The starting design was a 123-residue nanobody (VHH) that sat with its CDR3 along a strand of the target, a DUF1508 domain-containing protein from Lactobacillus sp. KimC2.

Target sequence: MTTKSKYLIQVTDSENNKVYFEREEKWRLYFSSALFIAKLFDTYEEAEKTAKVVKKSVRKTSKVEITYTKEEKC

Starting nanobody: QVQLVESGGGLVQAGGSLRLSCAASGSTSGINSMGWYRQAPGKERELVAAISSGGGIYYADSVKGRFTISRDNAKNTVYLQMNSLKPEDTAVYYCNFVPYRISGREIRYKYYWGKGTPVTVSS

The predicted pose of the binder on its target:
Amino acid sequence: MTTKSKYLIQVTDSENNKVYFEREEKWRLYFSSALFIAKLFDTYEEAEKTAKVVKKSVRKTSKVEITYTKEEKC
Amino acid sequence: QVQLVESGGGLVQAGGSLRLSCAASGSTSGINSMGWYRQAPGKERELVAAISSGGGIYYADSVKGRFTISRDNAKNTVYLQMNSLKPEDTAVYYCNFVPYRISGREIRYKYYWGKGTPVTVSS
Repeated sequence: MTTKSKYLIQVTDSENNKVYFEREEKWRLYFSSALFIAKLFDTYEEAEKTAKVVKKSVRKTSKVEITYTKEEKC
Repeated sequence: QVQLVESGGGLVQAGGSLRLSCAASGSTSGINSMGWYRQAPGKERELVAAISSGGGIYYADSVKGRFTISRDNAKNTVYLQMNSLKPEDTAVYYCNFVPYRISGREIRYKYYWGKGTPVTVSS
């Protein structure tokens, strides 16, 4: 059984606090510390496009990373 | 290796209230989320509300202001207080437990599901 990888965007501030990109709505970016709310992208390319937008919107001292996820089955 | 036991469903008149409970047992330590999904006949299962071990909370737009999710970490139990119930809330409600394992840039997770507890809201 093959489990498809998804991607999400993690933002880590200079104090090592982590939040995850949730959504873009009406010119605002929303983030949450809860993993289950994080937006999951089907492809790395889709995540990368959004990560570029996120990178422009956060402090220079924040690290923006693409993290992949796998649902474990059986 | 997680078992979920739901309770609290039943038949209620529109405008009434019900409180759902779900107790998780087994390998429940670590970062996780618990929550409630529902599935009405002929519809896909939808997320109703969820709460993370760190306290983050989500509600579907259709239930905001009427439903409240909470958890008791000591008992590994999640609750859903459902107020101002409508016939449209009629569904089987499923408890959900999602443990996360984080290693570098990889996050592994698995959905565990309860058997479901039926809720019927009559007019």

All structures were computer models, and every effect on binding was predicted from them rather than measured. Residues are numbered sequentially along each chain, not by an antibody scheme.

Binder R105, I107 and Y109 made backbone-to-backbone hydrogen bonds with target Y68, K70 and E72, much as neighboring strands pair in a sheet. Nearby, binder S33 in CDR1, A50, S52 and Y58 in CDR2, and Y100 in CDR3 gathered around F36 on a target helix. Binder Y100 also hydrogen-bonded to that residue's backbone.

Trial 1, S52G, was predicted to be harmless. The serine had rested against target A34 and F36, and glycine removed its side chain. The variant could not be placed reliably, so the contacts did not explain the tolerance. The starting design remained the current lead.

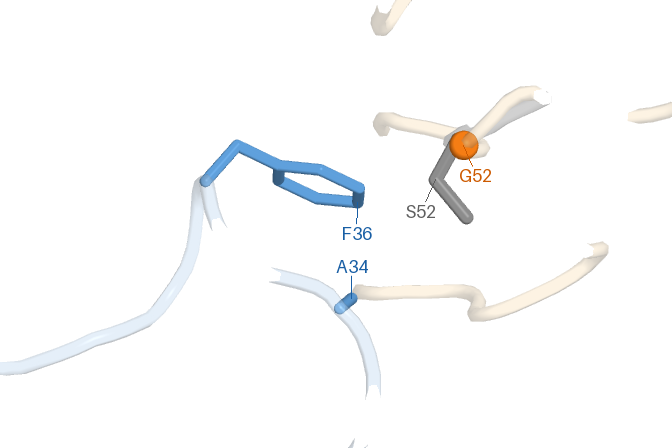
S52G beside target A34 and F36, with the old side chain in gray, the new residue in orange and target residues in blue. Only one of the repeated predictions is pictured each time, with dashes for its possible hydrogen bonds; some don't hold up in repeat predictions, and the text doesn't count them.

Trial 2 combined Y100F/E106Y/K110G and was predicted to be harmful. These CDR3 positions had touched target L35 and F36, Y68, and E72, respectively. Phenylalanine lacks the hydroxyl through which tyrosine could bond to the target F36 backbone, a plausible cost. With the new pose uncertain and three replacements made together, none could be singled out.

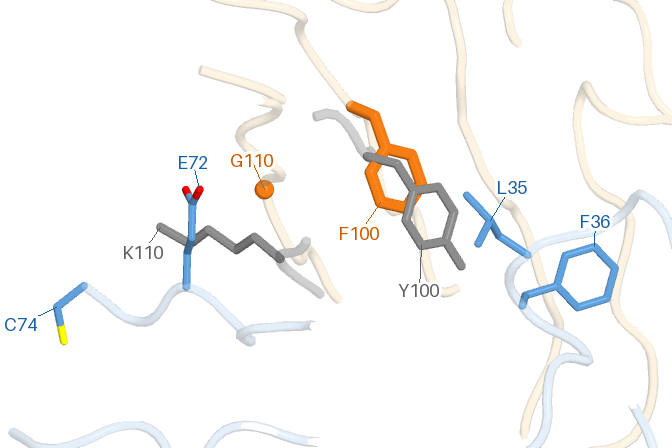
Y100F and K110G laid onto the earlier design's pose, with target L35, F36, E72 and C74.

For trial 3, A50P/Y100K/R101Y, the predicted effect was harmful. Binder A50 and Y100 had both met target F36, while R101 only grazed target E72. No dependable pose emerged. Lysine may have been a poor substitute for a ring beside a hydrophobic patch, and proline may have strained CDR2.

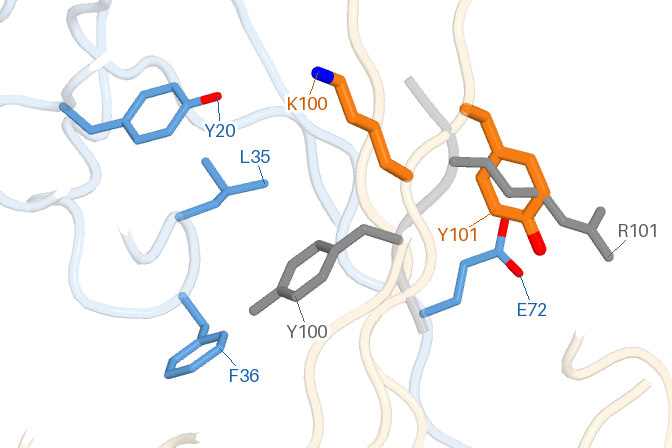
Y100K and R101Y with target Y20, L35, F36 and E72.

Trial 4, the single CDR3 replacement R108E, was predicted to be harmful. The arginine had lain against target E72, close to the like charge of target K70. Reversing its charge might have traded repulsion from the lysine for repulsion from the glutamate, although the variant's placement was too uncertain to confirm this.

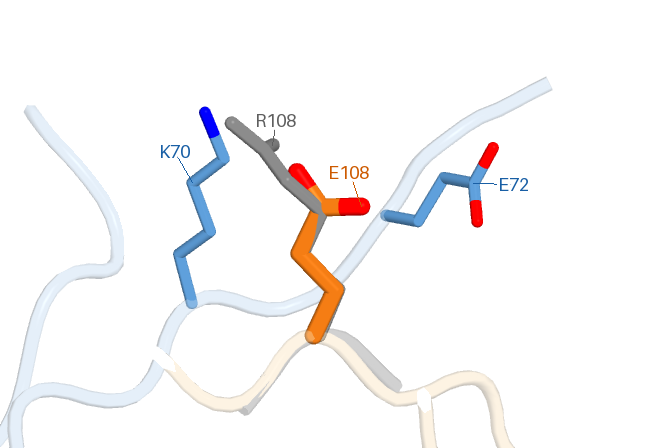
R108E with target K70 and E72.

In trial 5, G56V was predicted to be helpful. The CDR2 glycine had hardly reached target A34 and F36, whereas valine settled against A34. Covering that small nonpolar side chain probably outweighed the accompanying loss of contact between binder Y58 and target I37. The G56V variant became the current lead.

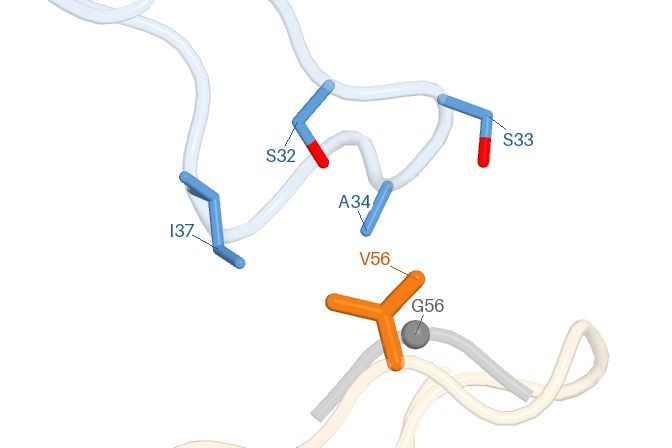
G56V with target S32, S33, A34 and I37.

Trial 6, V56I, was predicted to be harmless but no improvement. Isoleucine met target A34 just as valine had, and elsewhere binder R105 picked up contact with target E65. The extra carbon apparently added little, and the current lead kept valine.

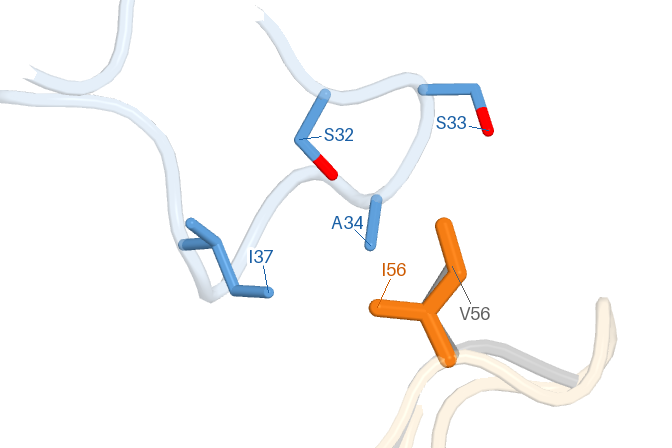
V56I with target S32, S33, A34 and I37.

Trial 7 paired R108Y/Y111R in CDR3 and was predicted to be very helpful. Tyrosine at 108 lay against both target K70 and E72, without arginine's like-charge conflict. Position 111, previously without a lasting contact, now formed a salt bridge with target E71. Binder Y112 also reached target C74, while binder E106 lost a salt bridge to target K70 and binder Y109 lost touch with target T69. Better charge matching was a likely explanation, though the share of each replacement was unknown. Both were carried into the current lead.

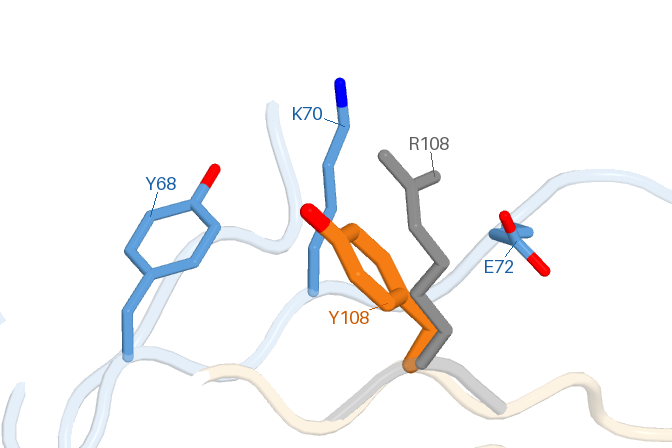
R108Y with target Y68, K70 and E72.

I107P/K110R, in trial 8, was predicted to be severely harmful. Binder I107 had touched target L35 and T67 and paired its backbone with target Y68 and K70, while binder K110 had lain along target E72 and C74. The variant had no trustworthy pose. Proline has no amide hydrogen to donate and could have broken the strand pairing, but its effect was not separated from that of K110R.

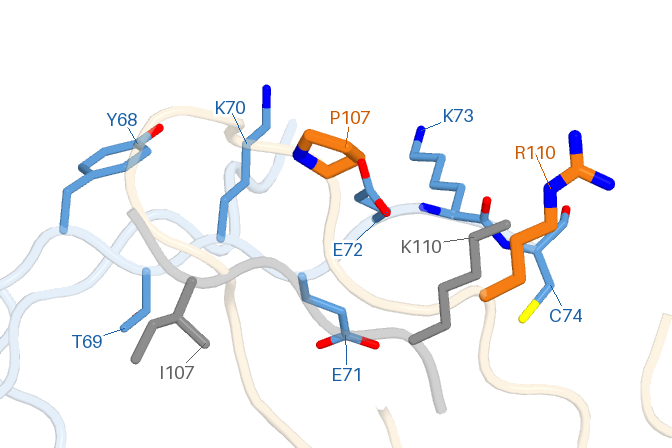
I107P and K110R laid onto the earlier design's pose, with target residues Y68 through C74.

Trial 9, S52T/R105L, was predicted to be very harmful. Threonine kept the serine's contact with target F36 and added A34. Leucine exchanged the arginine's salt bridge to target E65 for simple packing and gained a backbone hydrogen bond with target Y68. A nonpolar group beside a carboxylate, or a branched side chain crowding the helix, might have been costly, but the contacts did not account for so large a drop.

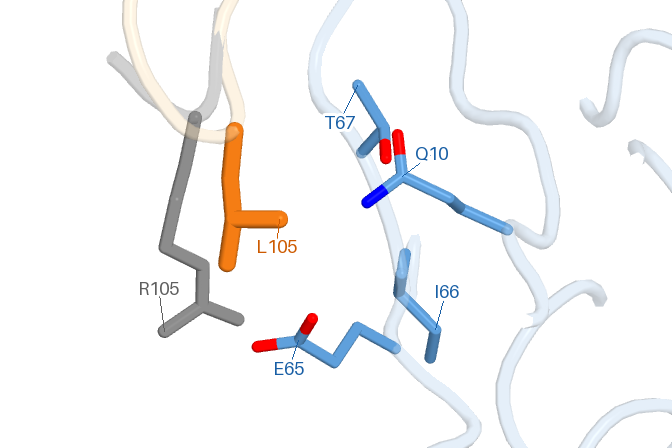
R105L with target Q10, E65, I66 and T67.

In trial 10, Y109F came out as harmless in the prediction. Phenylalanine preserved the backbone bonds to target K70 and E72 and the packing against K70 and E71, so the hydroxyl seemed dispensable. Binder R105 gained a hydrogen bond to the target I66 backbone, with no net benefit. The current lead was unchanged.

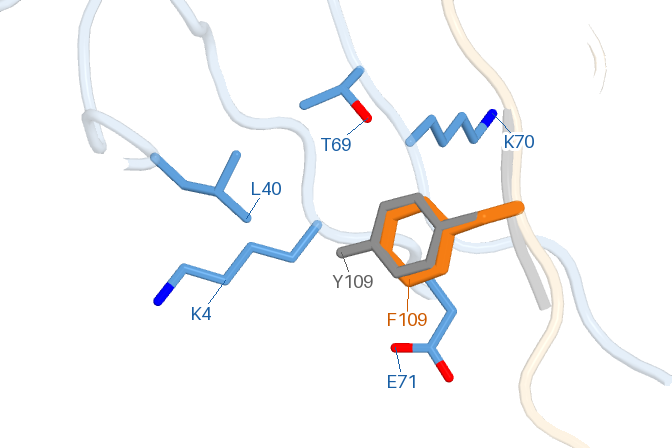
Y109F with target K4, L40, T69, K70 and E71.

Trial 11 joined V98Q/R105N/Y109F, all in CDR3, and was predicted to be helpful. Position 98 had no persistent target contact before or after. Asparagine at 105 gave up the salt bridge to target E65 and only brushed the strand. Binder F109 kept its backbone pairing and now reached target L40, and binder Y100 gained packing against target F36. The added hydrophobic contact may have helped, but Y109F alone had been neutral, so the gain seemed to require at least one of its companions. All three entered the current lead.

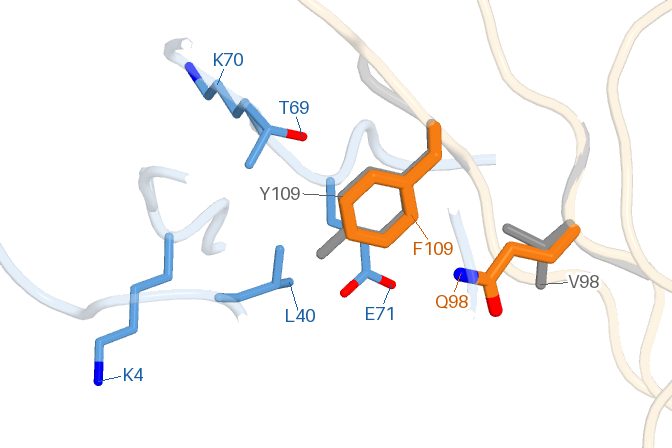
Y109F and V98Q with target K4, L40, T69, K70 and E71.

Trial 12, I51P/V56F/Y108L, was predicted to be highly harmful. Binder I51 had only skimmed target F36, V56 had covered target A34, and Y108 had spanned target Y68, K70 and E72. Without a reliable new pose, the cause stayed open. Proline could have distorted CDR2, phenylalanine could have been too bulky at 56, and leucine lacked the tyrosine's broad, flat face.

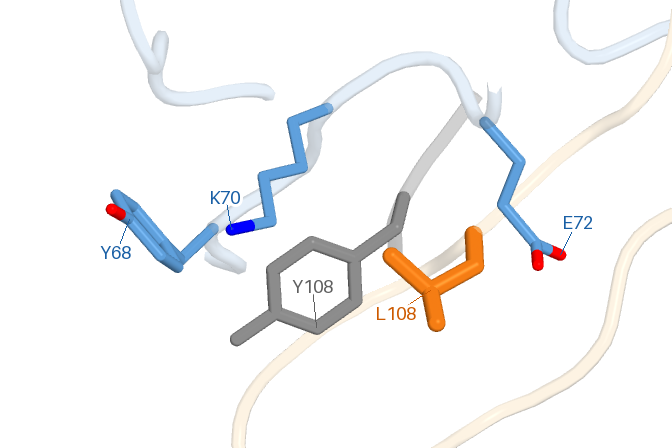
Y108L with target Y68, K70 and E72.

For I107F/K110N/Y112F in trial 13, the predicted effect was strongly harmful. Binder I107 had fitted against target L35 and T67, its backbone bonded to target Y68, T69 and K70. Binder K110 and Y112 had both touched target C74. The variant's position was unresolved. A ring at 107 may have pushed the paired strands apart, though the other replacements could also have loosened the hold on the target's tail.

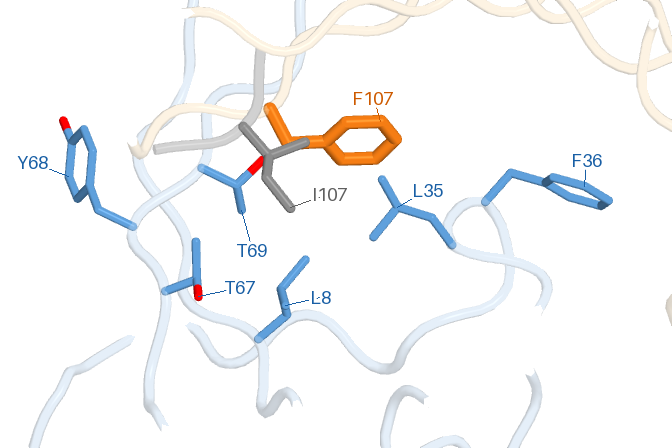
I107F with target L8, L35, F36, T67, Y68 and T69.

Trial 14, S33T/A50P, was predicted to be harmful. Both positions still touched target F36, as binder V56 now did too, and binder N105 gained hydrogen bonds to target I66 and T67. However, binder Y100 lost both its packing and its hydrogen bond with target F36. The slightly larger residues may have shifted the target ring, with the new contacts failing to compensate.

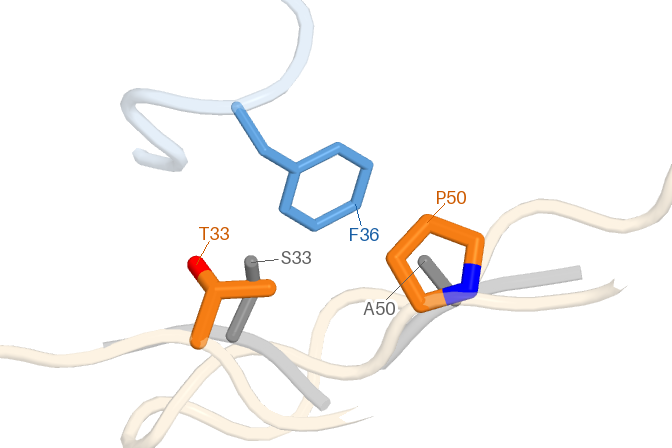
S33T and A50P with target F36.

In trial 15, I31L/S33W/Y58V was predicted to be very harmful. In CDR1, position 31 lost its faint contact with target L35, and tryptophan at 33 covered target A34 and F36. Position 58 switched from target F36 to I37. Binder Y37, L47 and Q98 now met target F36, while binder S52 and Y100 lost it, along with Y100's hydrogen bond. This suggested that the helix had been reseated less favorably, despite its new neighbors.

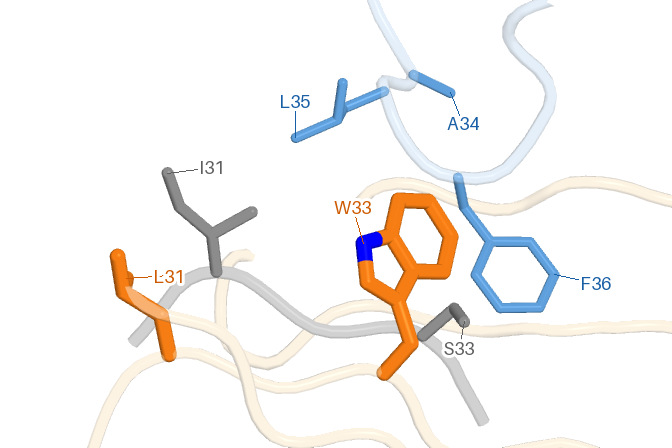
S33W and I31L with target A34, L35 and F36.

Trial 16, F109L, was predicted to be severely harmful. Leucine retained the backbone bonds and the contact with target E71, but no longer packed against target L40 or K70. Binder I107 also lost its hydrogen bond to target T69, and binder Y108 its contact with target Y68. Since tyrosine and phenylalanine had both served here, the position appeared to need an aromatic ring rather than hydrophobicity alone.

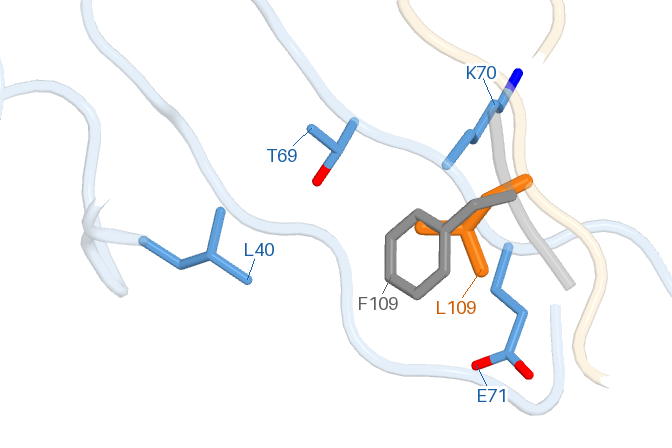
F109L with target L40, T69, K70 and E71.

The best design overall was the lead from trial 11, carrying G56V/V98Q/R105N/R108Y/Y109F/Y111R. It was predicted to bind far better than the start, and its interface was modelled with confidence.

Final nanobody: QVQLVESGGGLVQAGGSLRLSCAASGSTSGINSMGWYRQAPGKERELVAAISSGGVIYYADSVKGRFTISRDNAKNTVYLQMNSLKPEDTAVYYCNFQPYRISGNEIYFKRYWGKGTPVTVSS

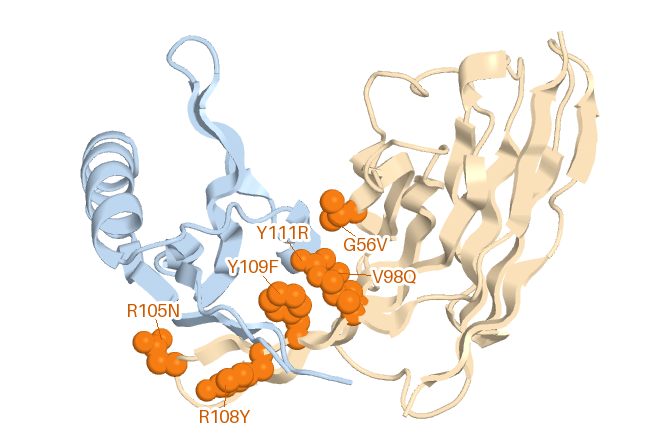
The whole final complex, with the target in pale blue, the binder in pale orange and side chains that differ from the start as orange spheres.

Against this target, the predictions favored a CDR3 that pairs with the Y68 to E72 stretch through the backbone of binder positions 107 and 109, with isoleucine at 107 and an aromatic ring at 109. The largest gain came jointly from a neutral tyrosine at 108, spanning target K70 and E72, and an arginine at 111 facing target E71. At the helix, they favored valine or isoleucine at binder 56 against target A34, small residues at 33, 50 and 52, and tyrosines at 58 and 100 around target F36, with Y100's hydrogen bond intact. They disfavored glutamate at binder 108 and leucine at 109. On the weaker evidence of combined replacements, they also argued against proline at 50, 51 or 107, large rings at 33, 56 or 107, and changes that separate binder Y100 from target F36.